The target was a DRBM domain-containing protein from Peniophora sp. CBMAI 1063, possibly just one domain of it.

Target sequence: MSSEYQEGIDYIMLLNNNLGRTRQLQGFQWQLTQNGPPNAPVHHAIALLNGQVIGHSEGKSRNAAKRRAAFFALVHLRHL

Starting nanobody, numbered sequentially along the chain: EVQLVESGGGLVQAGGSLRLSCVASGIDSSLFLAAWYRQPPGNERDWVATIVGDTTYYADSVKGRFTVSRDNAKNTLYLQMNSLEPEDTATYYCWDYIRRIWGQGTLVTVSS

Structure prediction before any mutation:
Amino acid sequence: MSSEYQEGIDYIMLLNNNLGRTRQLQGFQWQLTQNGPPNAPVHHAIALLNGQVIGHSEGKSRNAAKRRAAFFALVHLRHL
Amino acid sequence: EVQLVESGGGLVQAGGSLRLSCVASGIDSSLFLAAWYRQPPGNERDWVATIVGDTTYYADSVKGRFTVSRDNAKNTLYLQMNSLEPEDTATYYCWDYIRRIWGQGTLVTVSS
Repeated sequence: MSSEYQEGIDYIMLLNNNLGRTRQLQGFQWQLTQNGPPNAPVHHAIALLNGQVIGHSEGKSRNAAKRRAAFFALVHLRHL
Repeated sequence: EVQLVESGGGLVQAGGSLRLSCVASGIDSSLFLAAWYRQPPGNERDWVATIVGDTTYYADSVKGRFTVSRDNAKNTLYLQMNSLEPEDTATYYCWDYIRRIWGQGTLVTVSS
């Protein structure tokens, strides 16, 4: 566990590039949802590869959740 | 604190059906992002199915035979297993992705 999340890194782009390079984009998809009160929604981003969750996170915004989920997916895939 | 308890395992003949339950207990115990895994005797734990909200995904080996559902009022995840084969023999576990907890498992044995 040598990886730390860093602000400013485009983990979504890095994930897409990795999946493209490894020819796994066909099996990859996002599930994006939210819950919580309207004035304080909690966004969920779930990265799935062939139906199996490889990364997920919550966030104050859709993009924040998605960036952090992409980071966890990259760790799962051992690609930084 | 949330705990997961699987039940419904047992001995069943090939071709038969079985329904497993995973009950989540505790405050905020929803199973919104969860999965079923199984561990055949002497083998590693294998992914079986995922549920994200109302969307379900299945491993190729169980597609068309197994169905996942959730009853939010009971905080319960189900695995309906039809057309069971001896290769489905395993301890079945439910996994909560959000809380990162496993249940204790329930043994399913499918005889020829």

All structures and binding effects here are model predictions, so experiments might show something different.

The first candidate changed the binder's valine 52 to phenylalanine in CDR2 and isoleucine 98 to glutamine in CDR3. Val52 had rested against the target's Gln31 and Ile46, while Ile98 only grazed His56 and Glu58. Predicted binding went down. Phe52 reached further, to Thr33 and His44, and Gln98 hydrogen-bonded to Glu58. However, the binder's Thr50 lost its hydrogen bond to the target's Gly51 backbone, and its Tyr57 let go of Gln29. Those losses may have outweighed the gains, and the starting sequence remained the working design.

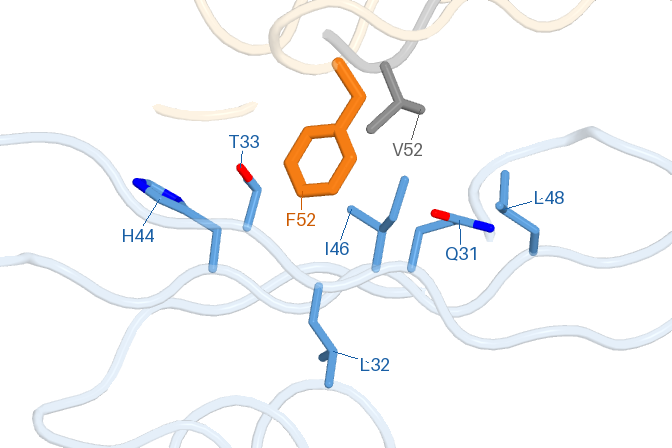
Valine 52 to phenylalanine near the target's Gln31, Thr33, His44 and Ile46, with the old side chain gray, the new one orange and target residues blue. Throughout, dashed lines are the polar contacts of just the one model drawn; some don't hold up in repeat predictions, and the text doesn't count them.

Next came leucine 33 to methionine in CDR1 with threonine 50 to proline in CDR2. Leu33 had packed against the target's Ile46 and His56, and Thr50 had supplied the bond to Gly51. The pair was computed to be very unfavorable. No reliable bound arrangement emerged. Proline has no hydroxyl and constrains the backbone, while methionine is more flexible than leucine, so either could have been responsible.

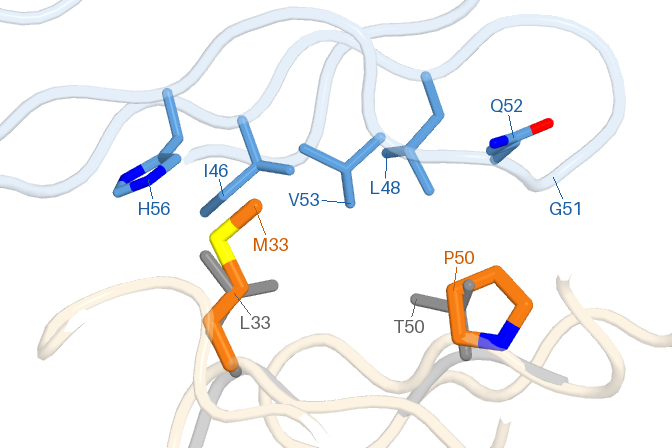
Leucine 33 to methionine and threonine 50 to proline, laid onto the earlier pose beside the target's Ile46, Gly51 and His56.

Phenylalanine 32 to proline, in CDR1, was combined with valine 52 to alanine. The phenylalanine had lain against the target's Thr33, and the valine against Gln31 and Ile46. Together they strongly disfavored modelled binding. The nanobody could not be placed with confidence, plausibly because both substitutions removed nonpolar surface that had covered the target's strands.

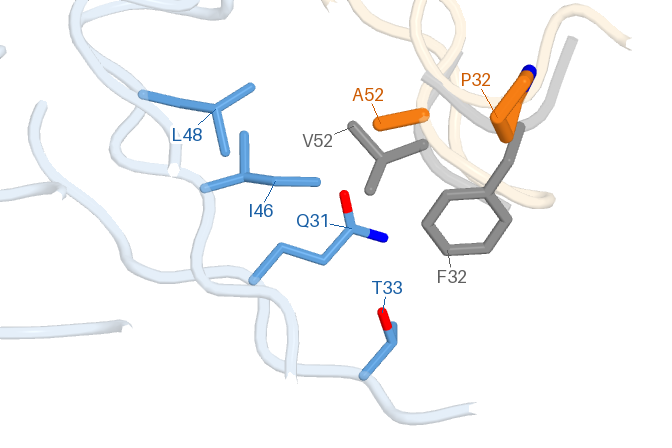
Valine 52 to alanine and phenylalanine 32 to proline, with the target's Gln31, Thr33 and Ile46.

Another candidate paired leucine 33 to threonine with threonine 55 to alanine. Leu33 had sat on the target's Ile46 and His56, whereas Thr55 in CDR2 only brushed Gln31. Expected affinity came back sharply down, with no dependable pose. A shorter, more polar residue beside Ile46 seemed the likelier cause, though the pairing left that unproven.

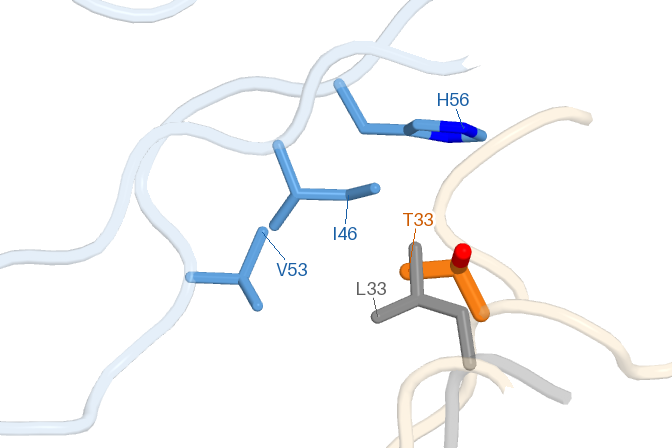
Leucine 33 to threonine beside the target's Ile46, Val53 and His56.

Leucine 33 to tyrosine was tried alone, at the same contact with the target's Ile46 and His56. Predicted binding fell a long way. The complex was too uncertain to read contacts from, but a large, flat ring with a hydroxyl probably fitted poorly where a compact aliphatic side chain had been.

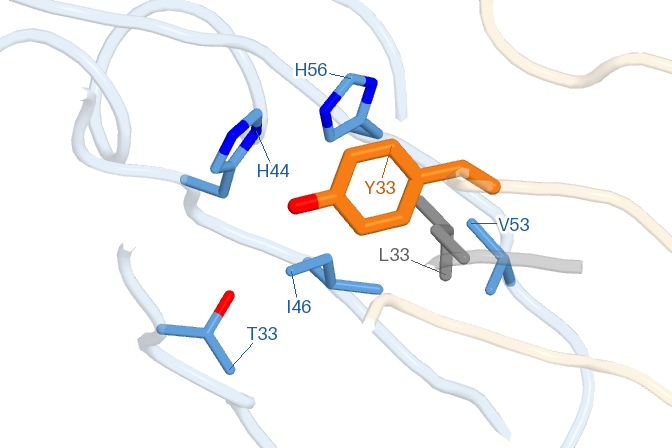
Leucine 33 to tyrosine among the target's Thr33, His44, Ile46 and His56.

Phenylalanine 32 to proline then appeared by itself, replacing the ring that lay on the target's Thr33. The prediction was unfavorable, and again the pose was uncertain. Losing the ring or bending CDR1 could explain it. The drop was smaller than when alanine 52 came along, suggesting that the binder's Val52 had contributed something too.

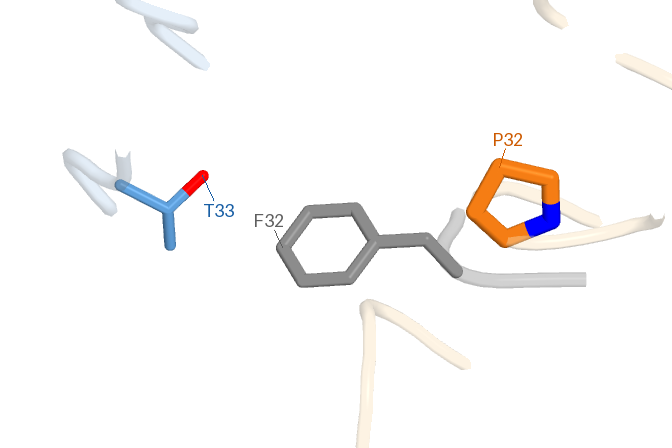
Phenylalanine 32 to proline next to the target's Thr33.

Tyrosine 57 to asparagine altered a CDR2 residue that had hydrogen-bonded to the target's Gln29 and Gln31 and packed against Gln29, Leu48 and Gly51. This substitution disfavored computed binding. Asn57 kept only the Gly51 contact, and the binder's Thr50 lost its backbone bond. Asparagine can form hydrogen bonds, but it was apparently too short to reach the glutamines or cover Leu48.

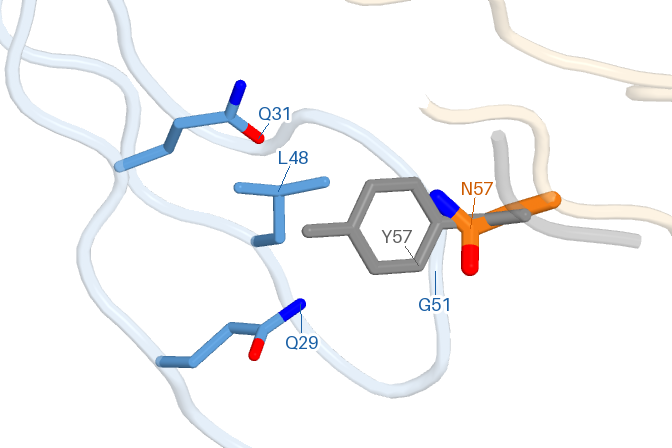
Tyrosine 57 to asparagine with the target's Gln29, Gln31, Leu48 and Gly51.

Threonine 50 to tyrosine went in with tyrosine 57 to leucine. Both original residues had touched the target's Gly51, and Tyr57 had also engaged Gln29, Gln31 and Leu48. Modelled affinity dropped steeply, and no convincing complex formed. Leucine could not replace the tyrosine's hydrogen bonds, and a ring at 50 may have crowded the Gly51 loop, but their effects could not be separated.

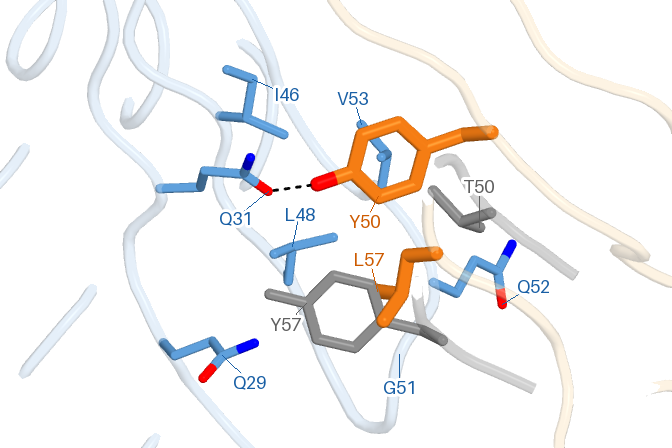
Threonine 50 to tyrosine and tyrosine 57 to leucine around the target's Gln29, Gln31, Leu48 and Gly51.

Leucine 33 to glutamine put an amide in place of the side chain that met the target's Ile46 and His56. Predicted binding went far down, leaving no trustworthy pose. Glutamine is not much larger than leucine, so the likely problem was burying a polar group against the hydrocarbon of Ile46.

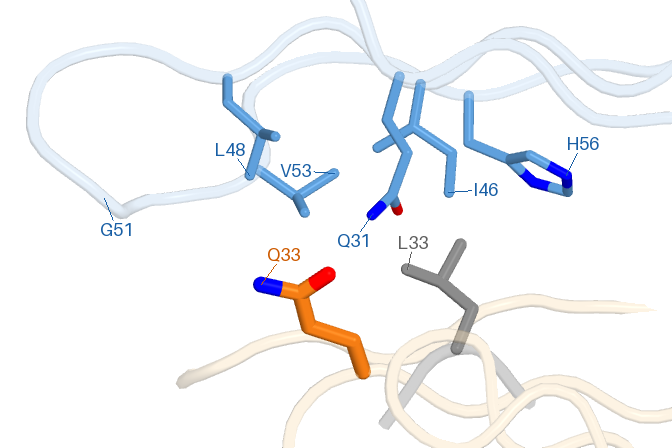
Leucine 33 to glutamine near the target's Ile46, Val53 and His56.

Tyrosine 97 to alanine removed a CDR3 ring that had packed against the target's Val53. The computed effect was favorable, and this became the working design. Ala97 itself only skimmed His56, but the binder's Trp95 now settled on Val53 and its Ile98 on His56. The tyrosine had probably been keeping these neighbors from seating, so an existing contact was worth giving up.

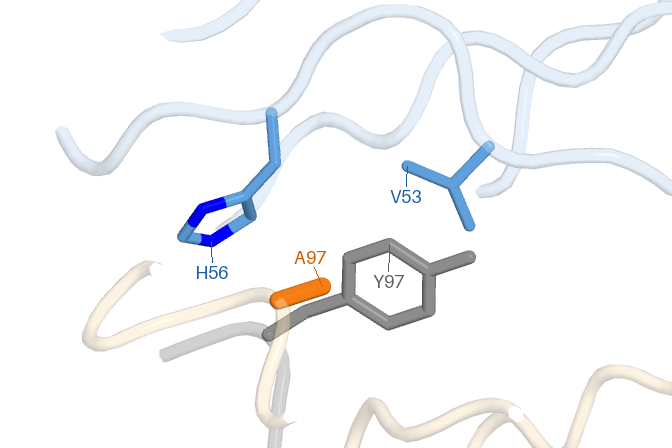
Tyrosine 97 to alanine beside the target's Val53 and His56.

With Ala97 carried forward, the next substitution was valine 52 to proline. In this background the valine made only glancing contact with the target's Gln31 and Ile46. The change heavily disfavored predicted binding, and the docking was unresolved. Such light contacts hardly explained so large a loss, which pointed instead to proline distorting the CDR2 backbone.

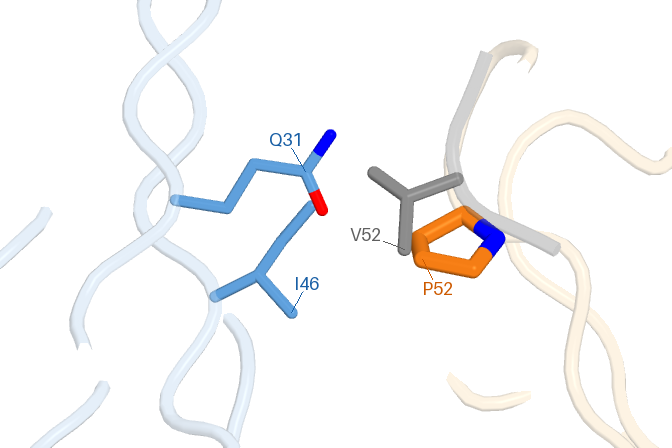
Valine 52 to proline near the target's Gln31 and Ile46.

Phenylalanine 32 to tyrosine added a hydroxyl to the ring resting on the target's Thr33. Expected affinity was down. Tyr32 still lay on Thr33, so the contacts did not account for the result. The hydroxyl may have shed water without finding a partner.

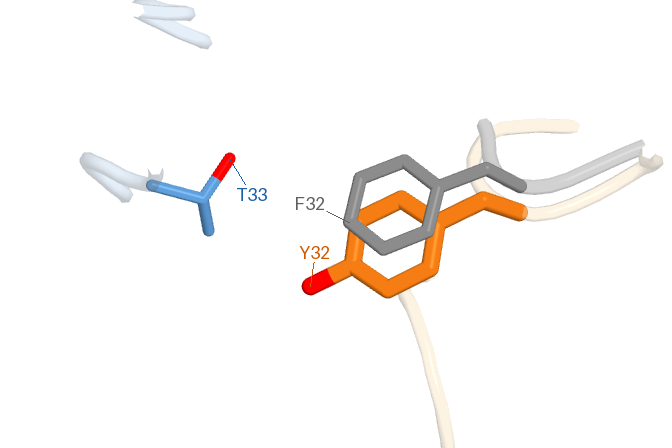
Phenylalanine 32 to tyrosine against the target's Thr33.

Tyrosine 57 to serine revisited the residue that bonded to the target's Gln29 and Gln31 and covered Leu48 and Gly51. Modelled binding declined. Like asparagine, serine held on only to Gly51. A hydroxyl alone was evidently not enough without the ring to carry it out to the glutamines and pack on Leu48.

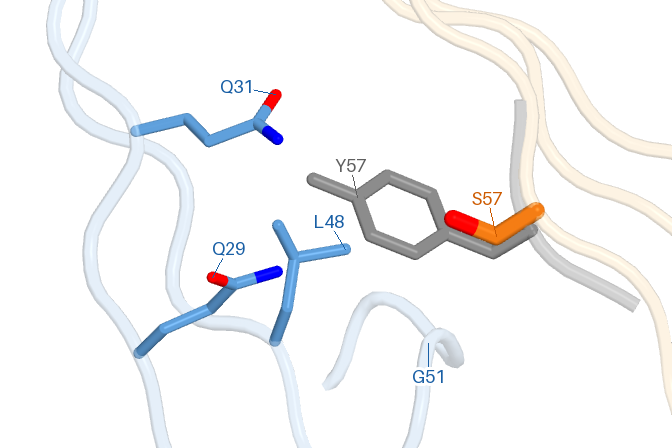
Tyrosine 57 to serine with the target's Gln29, Gln31, Leu48 and Gly51.

In CDR3, tryptophan 95 to tyrosine was paired with isoleucine 98 to threonine. Trp95 had been packing against the target's Val53, and Ile98 against His56. The prediction was markedly unfavorable. Thr98 stayed on His56, but Tyr95 had no lasting contact with the target. That suggested the larger indole was needed to reach Val53, although the threonine may have shared the blame.

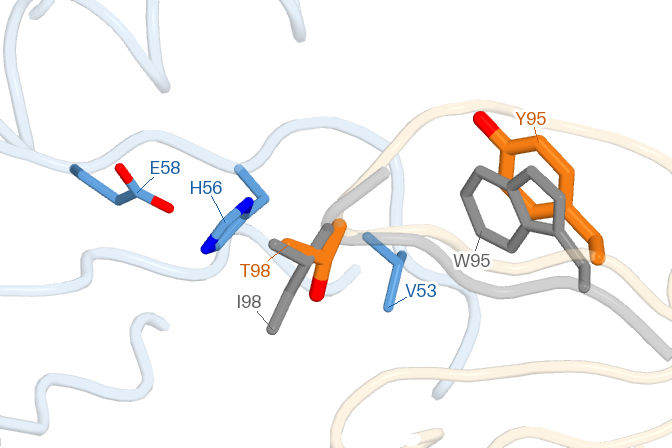
Isoleucine 98 to threonine and tryptophan 95 to tyrosine near the target's Val53, His56 and Glu58.

Leucine 33 to histidine returned to the position facing the target's Ile46 and His56. It strongly disfavored computed binding, with no credible placement of the nanobody. Histidine is both planar and polar, so the result agreed with tyrosine and glutamine in suggesting that this spot preferred aliphatic carbon.

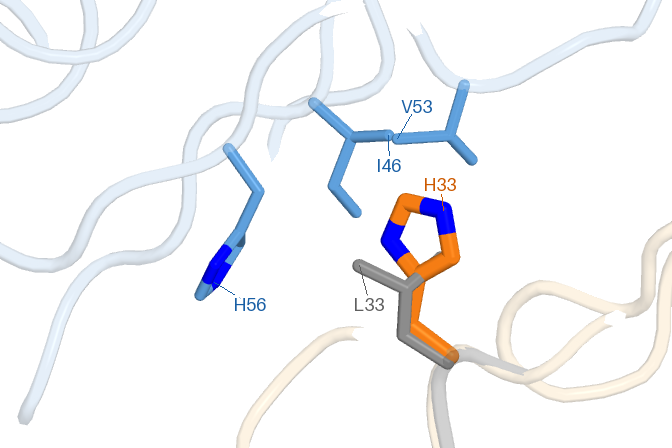
Leucine 33 to histidine, laid onto the earlier pose by the target's Ile46, Val53 and His56.

Valine 52 to leucine came with isoleucine 98 to histidine. The valine had lightly touched the target's Gln31 and Ile46, and the isoleucine had leaned on His56. Predicted affinity moved down. His98 kept that packing and added a hydrogen bond to His56, but Leu52 met only Gln31, and the binder's Tyr57 lost its bond to that glutamine. As in the first candidate, a new bond at 98 apparently failed to make up for a disturbed CDR2.

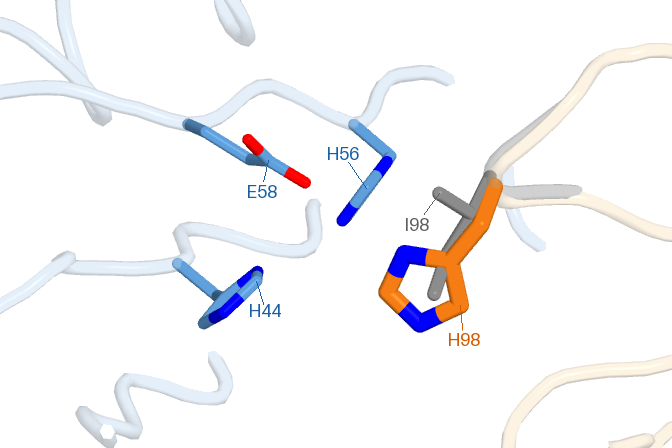
Isoleucine 98 to histidine among the target's His44, His56 and Glu58.

Threonine 50 to aspartate placed a charge where the binder had hydrogen-bonded to the backbone of the target's Gly51. Computed binding decreased. Asp50 shifted to Gln52 and Val53, bonding to the Val53 backbone, while the binder's Trp95 came off Val53. The new bond probably did not repay the lost packing and the cost of a carboxylate beside a nonpolar residue.

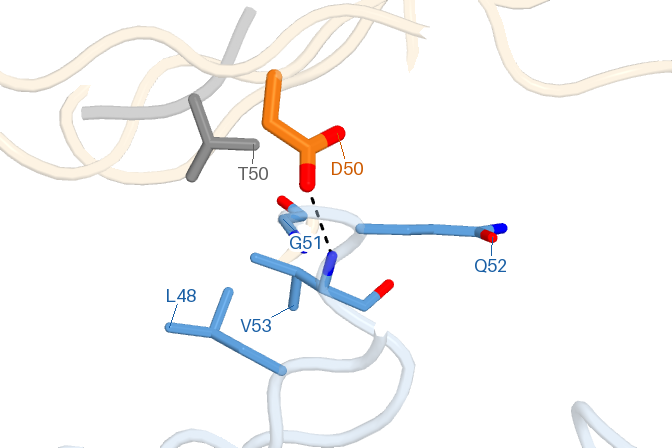
Threonine 50 to aspartate by the target's Gly51, Gln52 and Val53.

Leucine 33 to isoleucine was combined with valine 52 to isoleucine. Leu33 had packed on the target's Ile46 and His56, and Val52 had just grazed Gln31 and Ile46. The pair was predicted to be favorable and became the working design. Ile33 kept both contacts and added His44, Ile52 sat firmly on Gln31, Ile46 and Leu48, and the binder's Phe32 also reached His44. Position 33 stayed aliphatic at the same size, while 52 grew by a carbon and kept its beta branch. That likely filled the space around Ile46 better, though neither substitution was tested alone.

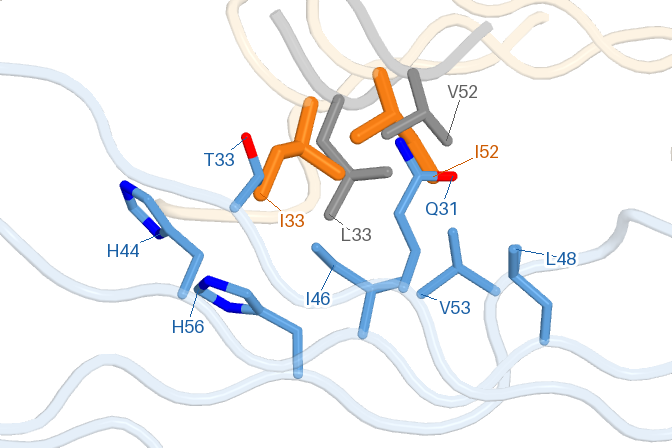
Leucine 33 to isoleucine and valine 52 to isoleucine around the target's Gln31, His44, Ile46, Leu48 and His56.

That candidate was the best overall, carrying Ile33, Ile52 and Ala97. It was predicted to bind far better than the start, with moderate confidence in the modelled interface.

Final sequence: EVQLVESGGGLVQAGGSLRLSCVASGIDSSLFIAAWYRQPPGNERDWVATIIGDTTYYADSVKGRFTVSRDNAKNTLYLQMNSLEPEDTATYYCWDAIRRIWGQGTLVTVSS

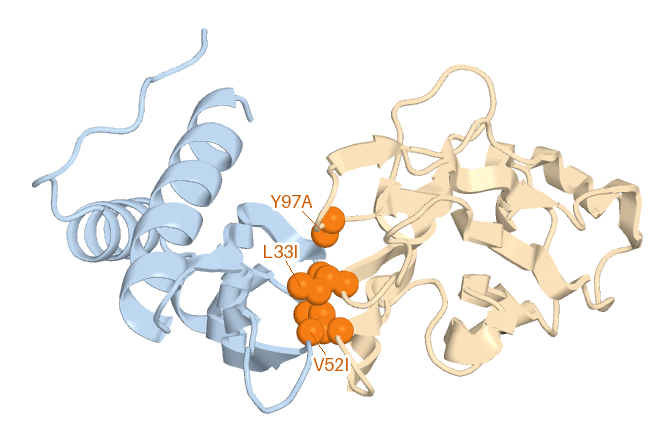
The whole final complex, with the target pale blue, the binder pale orange and side chains that differ from the start as orange spheres.

For this target, the predictions favored close nonpolar packing across the strands bearing Ile46, Leu48, Val53 and His56. On the binder, that meant branched aliphatic residues at 33 and 52, with isoleucine at both doing best, and phenylalanine at 32 over the target's Thr33, Asn35 and His44. In CDR3 they favored a small residue at 97, which appeared to let Trp95 reach Val53 and Ile98 reach His44 and His56.

The preferred polar contacts came from the binder's Thr50, bonded to the Gly51 backbone, and Tyr57, bonded to Gln31 while covering Leu48. In the final model, the binder's framework Tyr37 also bonded to Gln52, Trp47 lay along Asn50, Gly51 and Gln52, and Arg100 bonded to the His56 backbone and packed on the helical Phe72. Those positions were never varied, so their preferences remained unknown.

The predictions argued against polar or aromatic residues at binder position 33, proline at 32 or 52, tyrosine at 32, aspartate at 50 and short side chains at 57. They also gave no advantage to new hydrogen bonds that came with the loss of established contacts nearby.